Variants of an antibody Fv against streptococcal YaaA

The target was the S4 domain-containing protein YaaA from Streptococcus. The site lay mostly on its strands and neighbouring loops, a largely polar surface with several acidic side chains.

Target sequence: MDYKLFDDYITLQSLLKDQGIIQTGGAVKQFLAQHTVLLNGTEENRRGKKLYRGDVIEIPGINTSISISSPSVDEMKEYQKDLIEKERLAKKIKELNKENKKQKTAIRFPGT

Starting Fv: VH: EVTLKESGPALVKPTQTLTLTCTFSGFSMSDATAVVGWIRQPPGKALEWLANIWGNDRKRYNPSLKNRLTISKDTSKNQVVLTMTNMDPVDTATYYCARIKFGAFDVWGQGTMVTVSS VL: DIQMTQSPSSLSASVGDRVTITCLASEDIGRGLAWYQQKPGKAPKLLIYAINSLQSGVPSRFSGSGSGTDYTLTISSLQPEDFATYYCQQSKQLPWTFGGGTKVEIK

Computed backbone of the complex, before any changes:
Amino acid sequence: MDYKLFDDYITLQSLLKDQGIIQTGGAVKQFLAQHTVLLNGTEENRRGKKLYRGDVIEIPGINTSISISSPSVDEMKEYQKDLIEKERLAKKIKELNKENKKQKTAIRFPGT
Amino acid sequence: EVTLKESGPALVKPTQTLTLTCTFSGFSMSDATAVVGWIRQPPGKALEWLANIWGNDRKRYNPSLKNRLTISKDTSKNQVVLTMTNMDPVDTATYYCARIKFGAFDVWGQGTMVTVSS
Amino acid sequence: DIQMTQSPSSLSASVGDRVTITCLASEDIGRGLAWYQQKPGKAPKLLIYAINSLQSGVPSRFSGSGSGTDYTLTISSLQPEDFATYYCQQSKQLPWTFGGGTKVEIK
């Protein structure tokens, strides 16, 4: 499995949730109590452990390996462009909702 | 089927650099999570871990030997290479390469005996 | 570094005997323990990883147990092919370290 890291880091808990290994933050404590997690070959059991590009996670009990990879320059540019556009559209929706204050339900902006 | 095989000189003189090649099949180092390591065993003595390399080019070295070891790979050739500088008679050992999964060496090469003497 | 101390260093046993080998870590290694078998002139062979997980193709007479710092390899009924040297290995932290070995010999 591969996780492209666009931010500075991801926590072990957040990675496990993102990969669908756990469903909630509450499940992480039980998961780490029942399963060995290896970070770059060494046991890791801290849910808040920060993970970085180039880290490799292994979980023997579910036969799973995850690499944390770097996005390409083009992928990072596209990610940042999409983020800026989402922020721009979110601001427009807030202005439209302010102008349409008679409506009880704000018009939600469609995702992406 | 996973196999690994070590190759290199059987005899090295003191101060020379040893170069060992691990050629493997049944898996690829294009997988970022794949790990190959080197272990040595002096005659009649315990095993000693030397170095690991991941498919994503992450490397780890035994700190007692860090300034003497370099590990590298050639993914297209299915090869991992270990170099060890400034060889000494105490470095006489059988050298193994092995695949690593879940913190264990699950498949080993047959080993190659390296003797360091004048 | 984590020291791994095996005991006994050697033992003599007969075919059919129950054999127990102990590995003591200098600090808690969690589940990061593996066992290897090595015959003279051969490479080590992985038997058990993660304390008690049996490697594919390894006979069920081999089992592992333990926690914290104390770990055990058990051979429930020794066979002729089991006369070898056995090593433990920790993977809790780098450098990964091995025990000194236990030689199992014919009585």

All structures and outcomes here were predicted by a computer model of the interface, and none was measured. Residues are numbered sequentially along each chain.

At the start, heavy-chain CDR-H2 faced target Asn40, Gly54, Asp55 and Val56. Heavy-chain Thr33 rested on target Val56, Ser65 and Ser67, and CDR-H3 reached target Glu58 and Pro60. The light chain met target Thr36, Gly41 and Glu43. Each mutant was built on the best design so far, the template, and compared with it.

Changing heavy-chain arginine 58 to threonine and light-chain glutamine 93 to leucine gave a poorer predicted binder. Arg58, in CDR-H2, had packed against target Asn40, hydrogen-bonded to it and to the Gly54 backbone, and formed a salt bridge with Asp55. Gln93, in CDR-L3, had only grazed target Thr42. The mutant could not be placed reliably, and the effects of the changes could not be separated. Neither was kept.

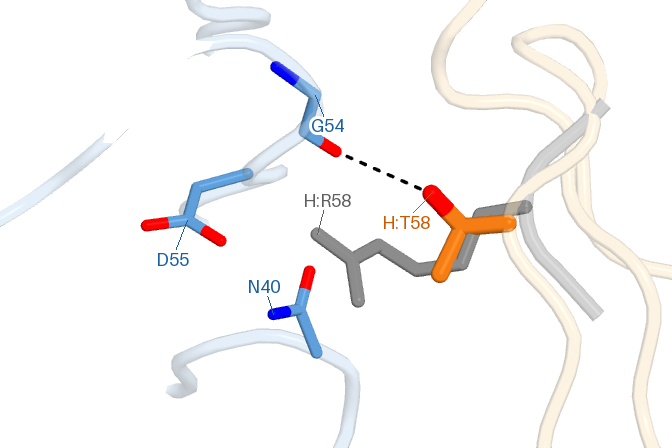
Heavy-chain arginine 58 to threonine, with the old side chain in gray, the new one in orange, and target Asn40, Gly54 and Asp55 in blue. Each close-up shows one of several predicted models, with close polar atoms joined by dashes; the text counts only contacts that most of the models share.

With heavy-chain isoleucine 100 changed to phenylalanine, predicted binding was improved. Ile100, in CDR-H3, had made no consistent contact, whereas the phenylalanine lay against target Gly41. Light-chain Trp96 also gained packing with target Thr42. Glycine leaves its backbone accessible, and the larger, flat ring probably covered surface that isoleucine could not reach. This mutant became the template.

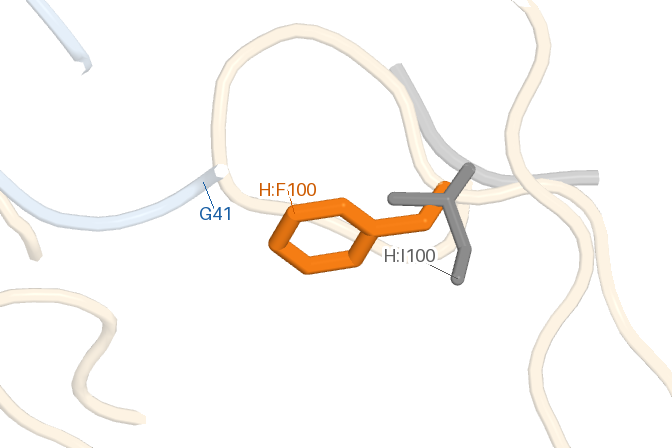
Heavy-chain isoleucine 100 to phenylalanine, beside target Gly41.

The mutant taking heavy-chain arginine 58 to tyrosine was expected to be a much weaker binder and was dropped. No dependable pose emerged. Tyrosine is large and can hydrogen-bond, but its rigid, uncharged side chain presumably could not replace arginine at target Asn40, Gly54 and Asp55.

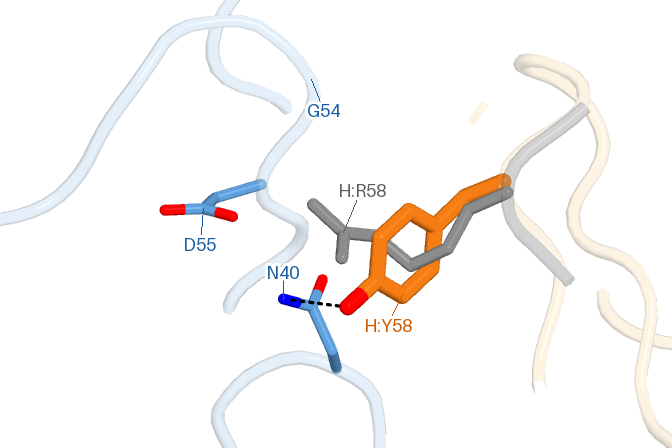
Heavy-chain arginine 58 to tyrosine, with target Asn40, Gly54 and Asp55.

Heavy-chain phenylalanine 102 to histidine was predicted to be strongly deleterious. Phe102, in CDR-H3, had hydrogen-bonded through its backbone to target Glu58 and packed against Glu58, Pro60 and Asn63. The mutant's placement was uncertain, but a smaller, more polar ring may have covered this patch less well. Phenylalanine stayed.

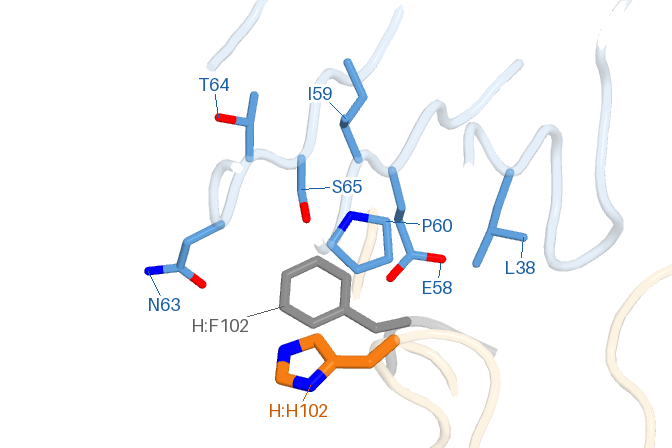
Heavy-chain phenylalanine 102 to histidine, laid onto the template's pose near target Glu58, Pro60 and Asn63.

Predicted binding was reduced by heavy-chain arginine 58 to threonine on its own. Threonine still hydrogen-bonded to the backbone of target Gly54, but the Asn40 contacts and the Asp55 salt bridge were gone. A short, neutral side chain apparently did only part of arginine's job, and the template stood.

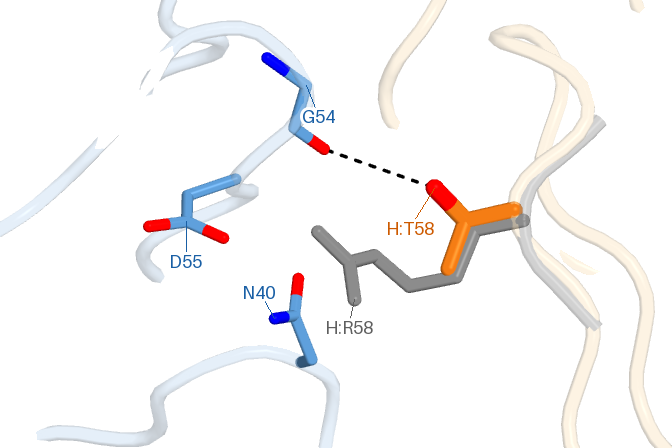
Heavy-chain arginine 58 to threonine, facing target Asn40, Gly54 and Asp55.

Combining heavy-chain arginine 58 to threonine with heavy-chain phenylalanine 102 to asparagine produced a far poorer predicted binder, which was set aside. The model settled on no trustworthy pose. The pair removed both the charge facing target Asp55 and the ring over target Pro60, plausibly weakening separate parts of the interface at once.

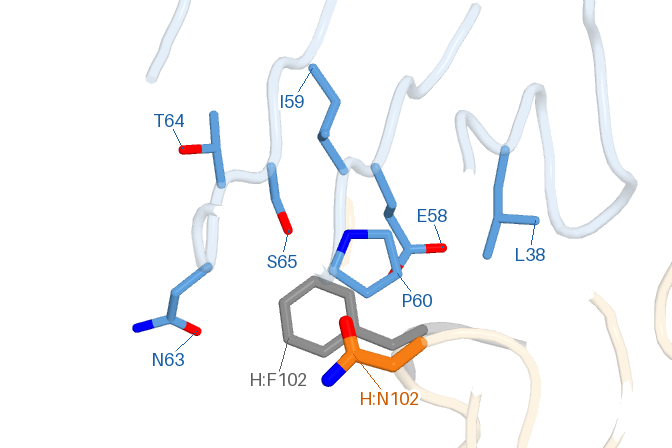
Heavy-chain phenylalanine 102 to asparagine, overlaid on the template's pose near target Glu58, Pro60 and Asn63.

Heavy-chain asparagine 56 to aspartate sharply reduced predicted binding. Asn56, in CDR-H2, had hydrogen-bonded to the backbone of target Gly54. The mutant gave no reliable structure, but aspartate lacks the amide's hydrogen-bond donor, and its charge may have been repelled by nearby target Asp55. Asparagine was retained.

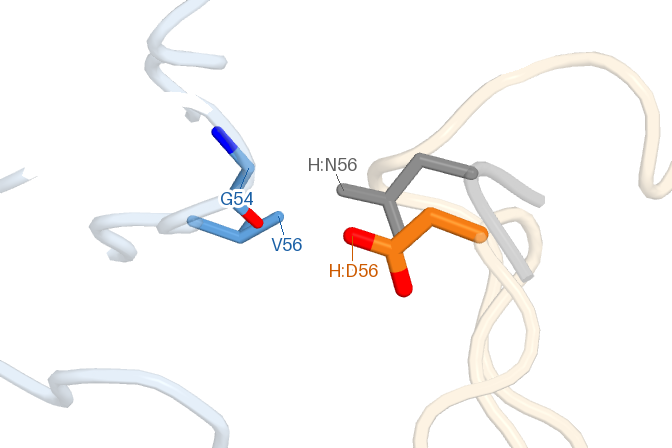
Heavy-chain asparagine 56 to aspartate, with target Gly54 and Val56.

Heavy-chain arginine 60 to glutamine was predicted to be beneficial. Arg60, in CDR-H2, had no lasting contact with the target, while glutamine hydrogen-bonded to the backbone of target Asn40. Heavy-chain Trp54 also extended its packing to target Gly41. The shorter, neutral amide seemed a better fit against this loop's backbone, and it joined heavy-chain Phe100 in the template.

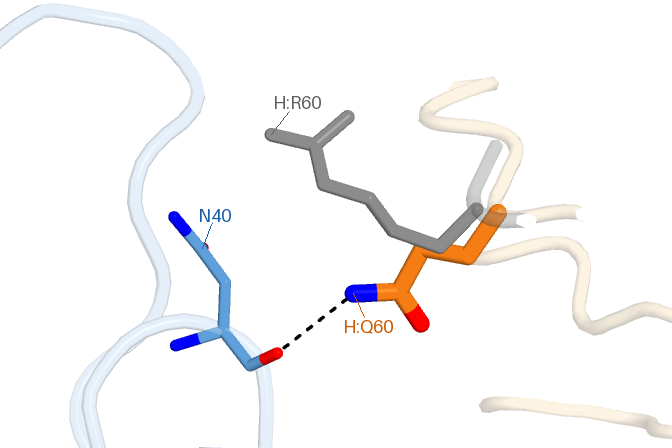
Heavy-chain arginine 60 to glutamine, beside target Asn40.

A mutant pairing heavy-chain tryptophan 54 to methionine with light-chain arginine 31 to lysine was expected to be a far weaker binder. In CDR-H2, methionine kept the packing against target Asn40 and Val56 but lost Gly41. In CDR-L1, Arg31 had packed against and hydrogen-bonded to target Thr36, with its own backbone bonded to target Glu43. Lysine kept the packing, lost those bonds and reached the backbone of target Gln34 instead. This mutant alone could not show which change mattered, and neither was adopted.

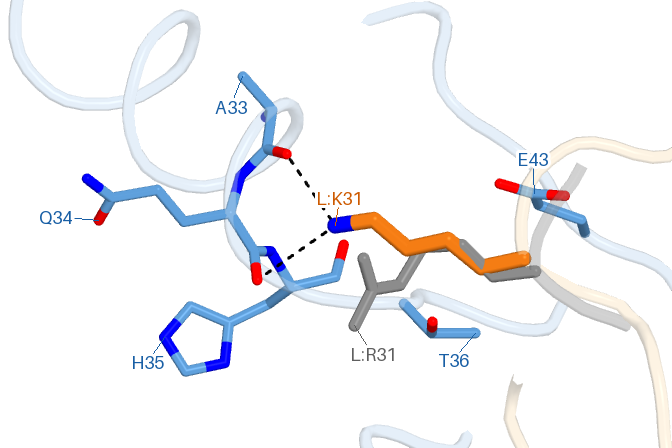
Light-chain arginine 31 to lysine, with target Gln34, Thr36 and Glu43.

Light-chain arginine 31 to lysine alone left predicted binding essentially unchanged, so the template kept arginine. Lysine preserved the packing against target Thr36 and the backbone bond to target Glu43, and traded the Thr36 hydrogen bond for one to the backbone of target Ala33. This pointed to heavy-chain Met54, alone or together with the lysine, as the source of the preceding loss, perhaps because methionine lacks tryptophan's broad face.

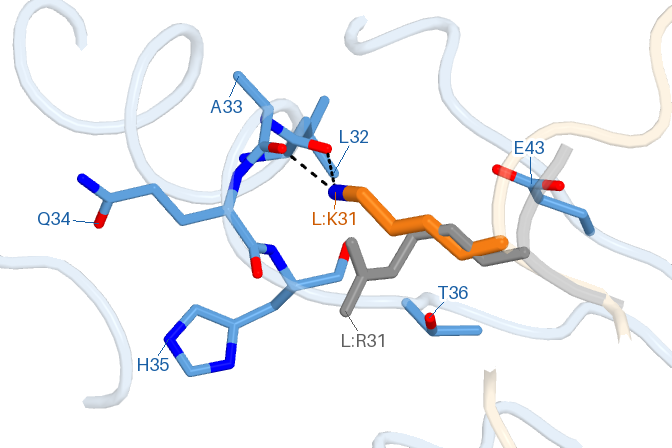
Light-chain arginine 31 to lysine, with target Ala33, Thr36 and Glu43.

Changing heavy-chain phenylalanine 102 to arginine made a poorer predicted binder, which was not kept. The backbone bond to target Glu58 and the contact with Pro60 survived, but packing against Glu58 and Asn63 did not. No salt bridge to Glu58 appeared, suggesting that this patch rewarded a ring's shape more than an opposite charge.

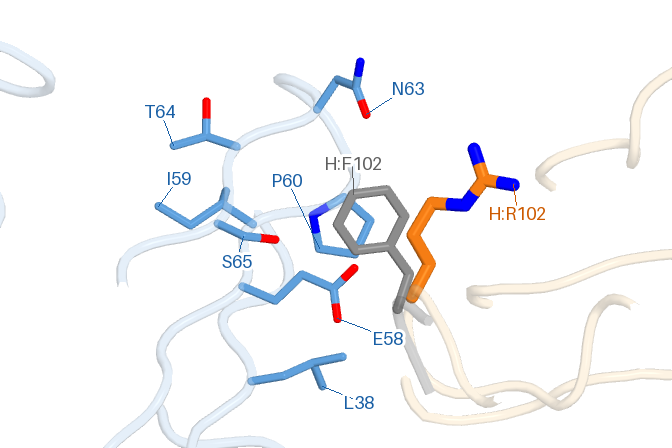
Heavy-chain phenylalanine 102 to arginine, near target Glu58, Pro60 and Asn63.

Light-chain arginine 31 to valine was predicted to be deleterious and was discarded. Valine still touched target Thr36, but the hydrogen bonds to Thr36 and Glu43 disappeared. Set beside the lysine result, this suggested that the position needed a long side chain able to donate a hydrogen bond.

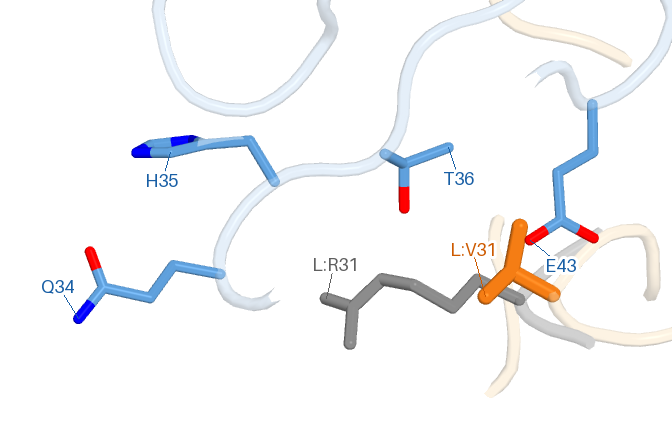
Light-chain arginine 31 to valine, with target Thr36 and Glu43.

Light-chain glutamine 93 to histidine was predicted to be about neutral. Like glutamine, histidine only brushed target Thr42, so exchanging polar side chains at this edge probably had little to alter. The template remained as it was.

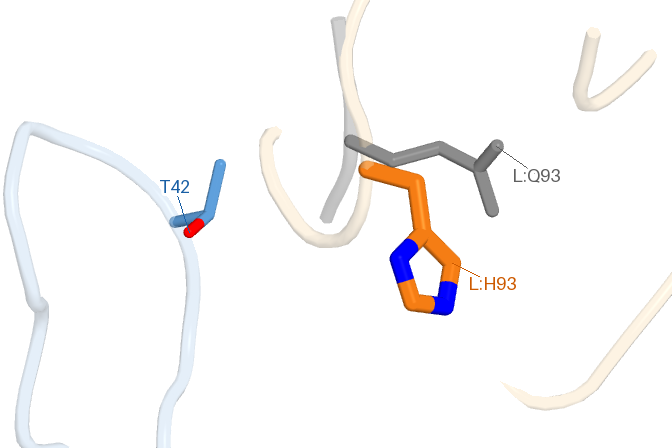
Light-chain glutamine 93 to histidine, beside target Thr42.

Heavy-chain phenylalanine 102 to histidine, now on the template containing heavy-chain Gln60, reduced predicted binding and was again dropped. This time a pose was available. Histidine kept the backbone bond to target Glu58, added a side-chain bond to it and packed against Glu58 and Pro60, but lost Asn63. The added bond apparently did not make up for the less extensive packing.

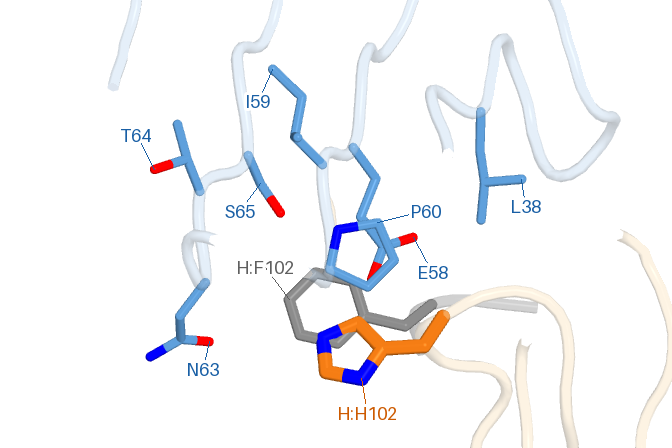
Heavy-chain phenylalanine 102 to histidine, near target Glu58, Pro60 and Asn63.

When light-chain glycine 30 was changed to alanine, predicted binding stayed about the same. Either residue at this CDR-L1 position made only marginal contact with target Glu43. The backbones of light-chain Gly32 and Ser91 gained hydrogen bonds to that glutamate, so the contacts did not explain the lack of benefit. Glycine was kept.

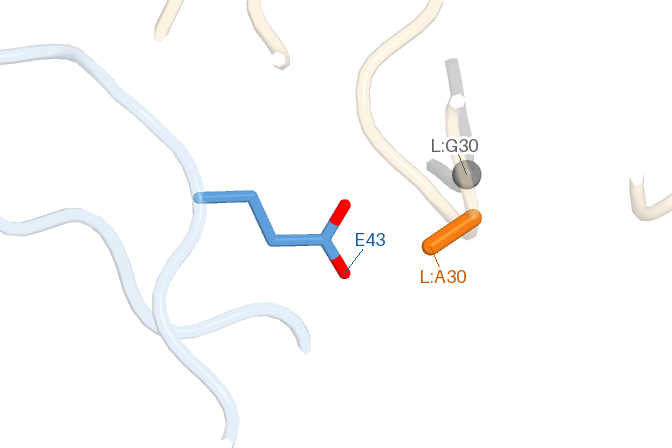
Light-chain glycine 30 to alanine, beside target Glu43.

Heavy-chain arginine 58 to isoleucine gave a much poorer predicted binder and was not carried forward. Isoleucine merely rested against target Gly54, with none of arginine's hydrogen bonds or its salt bridge. A hydrocarbon side chain probably left the polar groups of target Asn40, Gly54 and Asp55 short of partners.

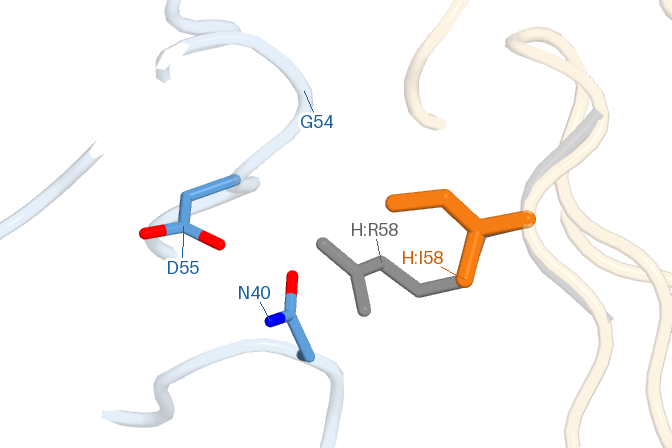
Heavy-chain arginine 58 to isoleucine, with target Asn40, Gly54 and Asp55.

With heavy-chain phenylalanine 102 changed to lysine, the Fv was expected to be a weaker binder. Like arginine, lysine held the backbone bond to target Glu58 and the Pro60 contact but gave up packing against Glu58 and Asn63. A flexible cation again seemed a poor substitute for the ring, and the template stood.

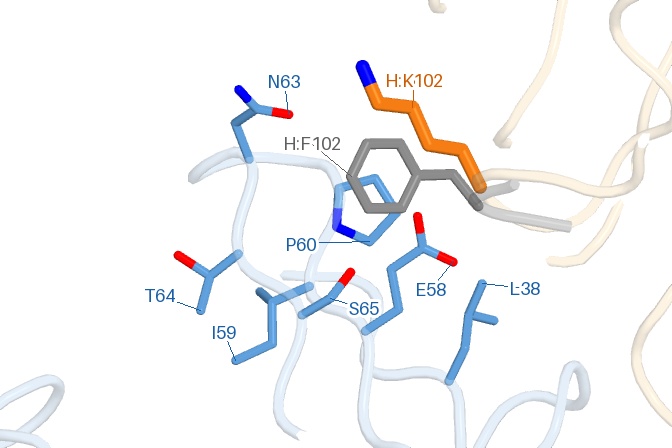
Heavy-chain phenylalanine 102 to lysine, near target Glu58, Pro60 and Asn63.

Light-chain serine 91 to alanine with light-chain tryptophan 96 to leucine gave a better predicted binder. In CDR-L3, Ser91 had only skimmed target Gly41, Thr42 and Glu43, whereas Ala91 formed a backbone-to-backbone hydrogen bond with Glu43. Trp96 had packed against target Gly41 and Thr42, while Leu96 scarcely reached Thr42. Light-chain Ala50 gained packing with target Thr36, and light-chain Leu94 with target Thr42. The smaller side chains may have let the light chain settle closer, though neither change was tested alone. Both were kept.

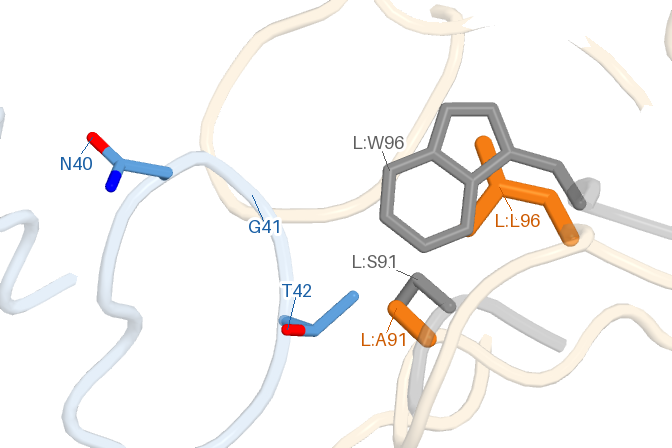
Light-chain serine 91 to alanine and tryptophan 96 to leucine, with target Asn40, Gly41 and Thr42.

The best design overall carried heavy-chain Gln60 and Phe100 with light-chain Ala91 and Leu96. It was a far better predicted binder than the starting Fv, and its interface was modelled with confidence.

Best design: VH: EVTLKESGPALVKPTQTLTLTCTFSGFSMSDATAVVGWIRQPPGKALEWLANIWGNDRKQYNPSLKNRLTISKDTSKNQVVLTMTNMDPVDTATYYCARFKFGAFDVWGQGTMVTVSS VL: DIQMTQSPSSLSASVGDRVTITCLASEDIGRGLAWYQQKPGKAPKLLIYAINSLQSGVPSRFSGSGSGTDYTLTISSLQPEDFATYYCQQAKQLPLTFGGGTKVEIK

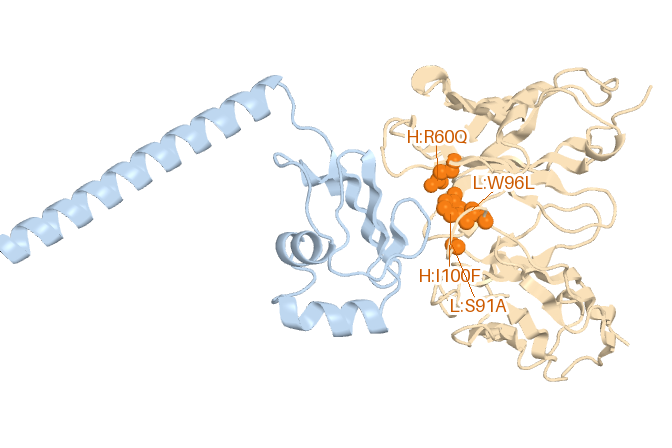
The whole final complex, with the target in pale blue, the Fv in pale orange and the side chains that differ from the start as orange spheres.

Around target Asn40, Gly54 and Asp55, the predictions favored specific polar partners on the heavy chain: arginine at 58 for reach and charge, and neutral amides at 56 and 60 for bonds to the target backbone. They favored heavy-chain aromatic rings for packing, with Phe100 on target Gly41, Phe102 across target Glu58, Pro60 and Asn63, and, on less direct evidence, Trp54 over target Asn40, Gly41 and Val56. Heavy-chain Thr33 kept its contacts, and light-chain Tyr49 and Ala50 lay against target Pro60, but these positions were never varied.

On the light chain, the predictions favored arginine or lysine at 31 beside target Thr36, and the smaller Ala91 and Leu96 as a pair, while tolerating alanine at 30 and histidine at 93. They argued against valine at light-chain 31, threonine, tyrosine or isoleucine at heavy-chain 58, aspartate at heavy-chain 56, and histidine, lysine or arginine at heavy-chain 102, even with a target glutamate close by.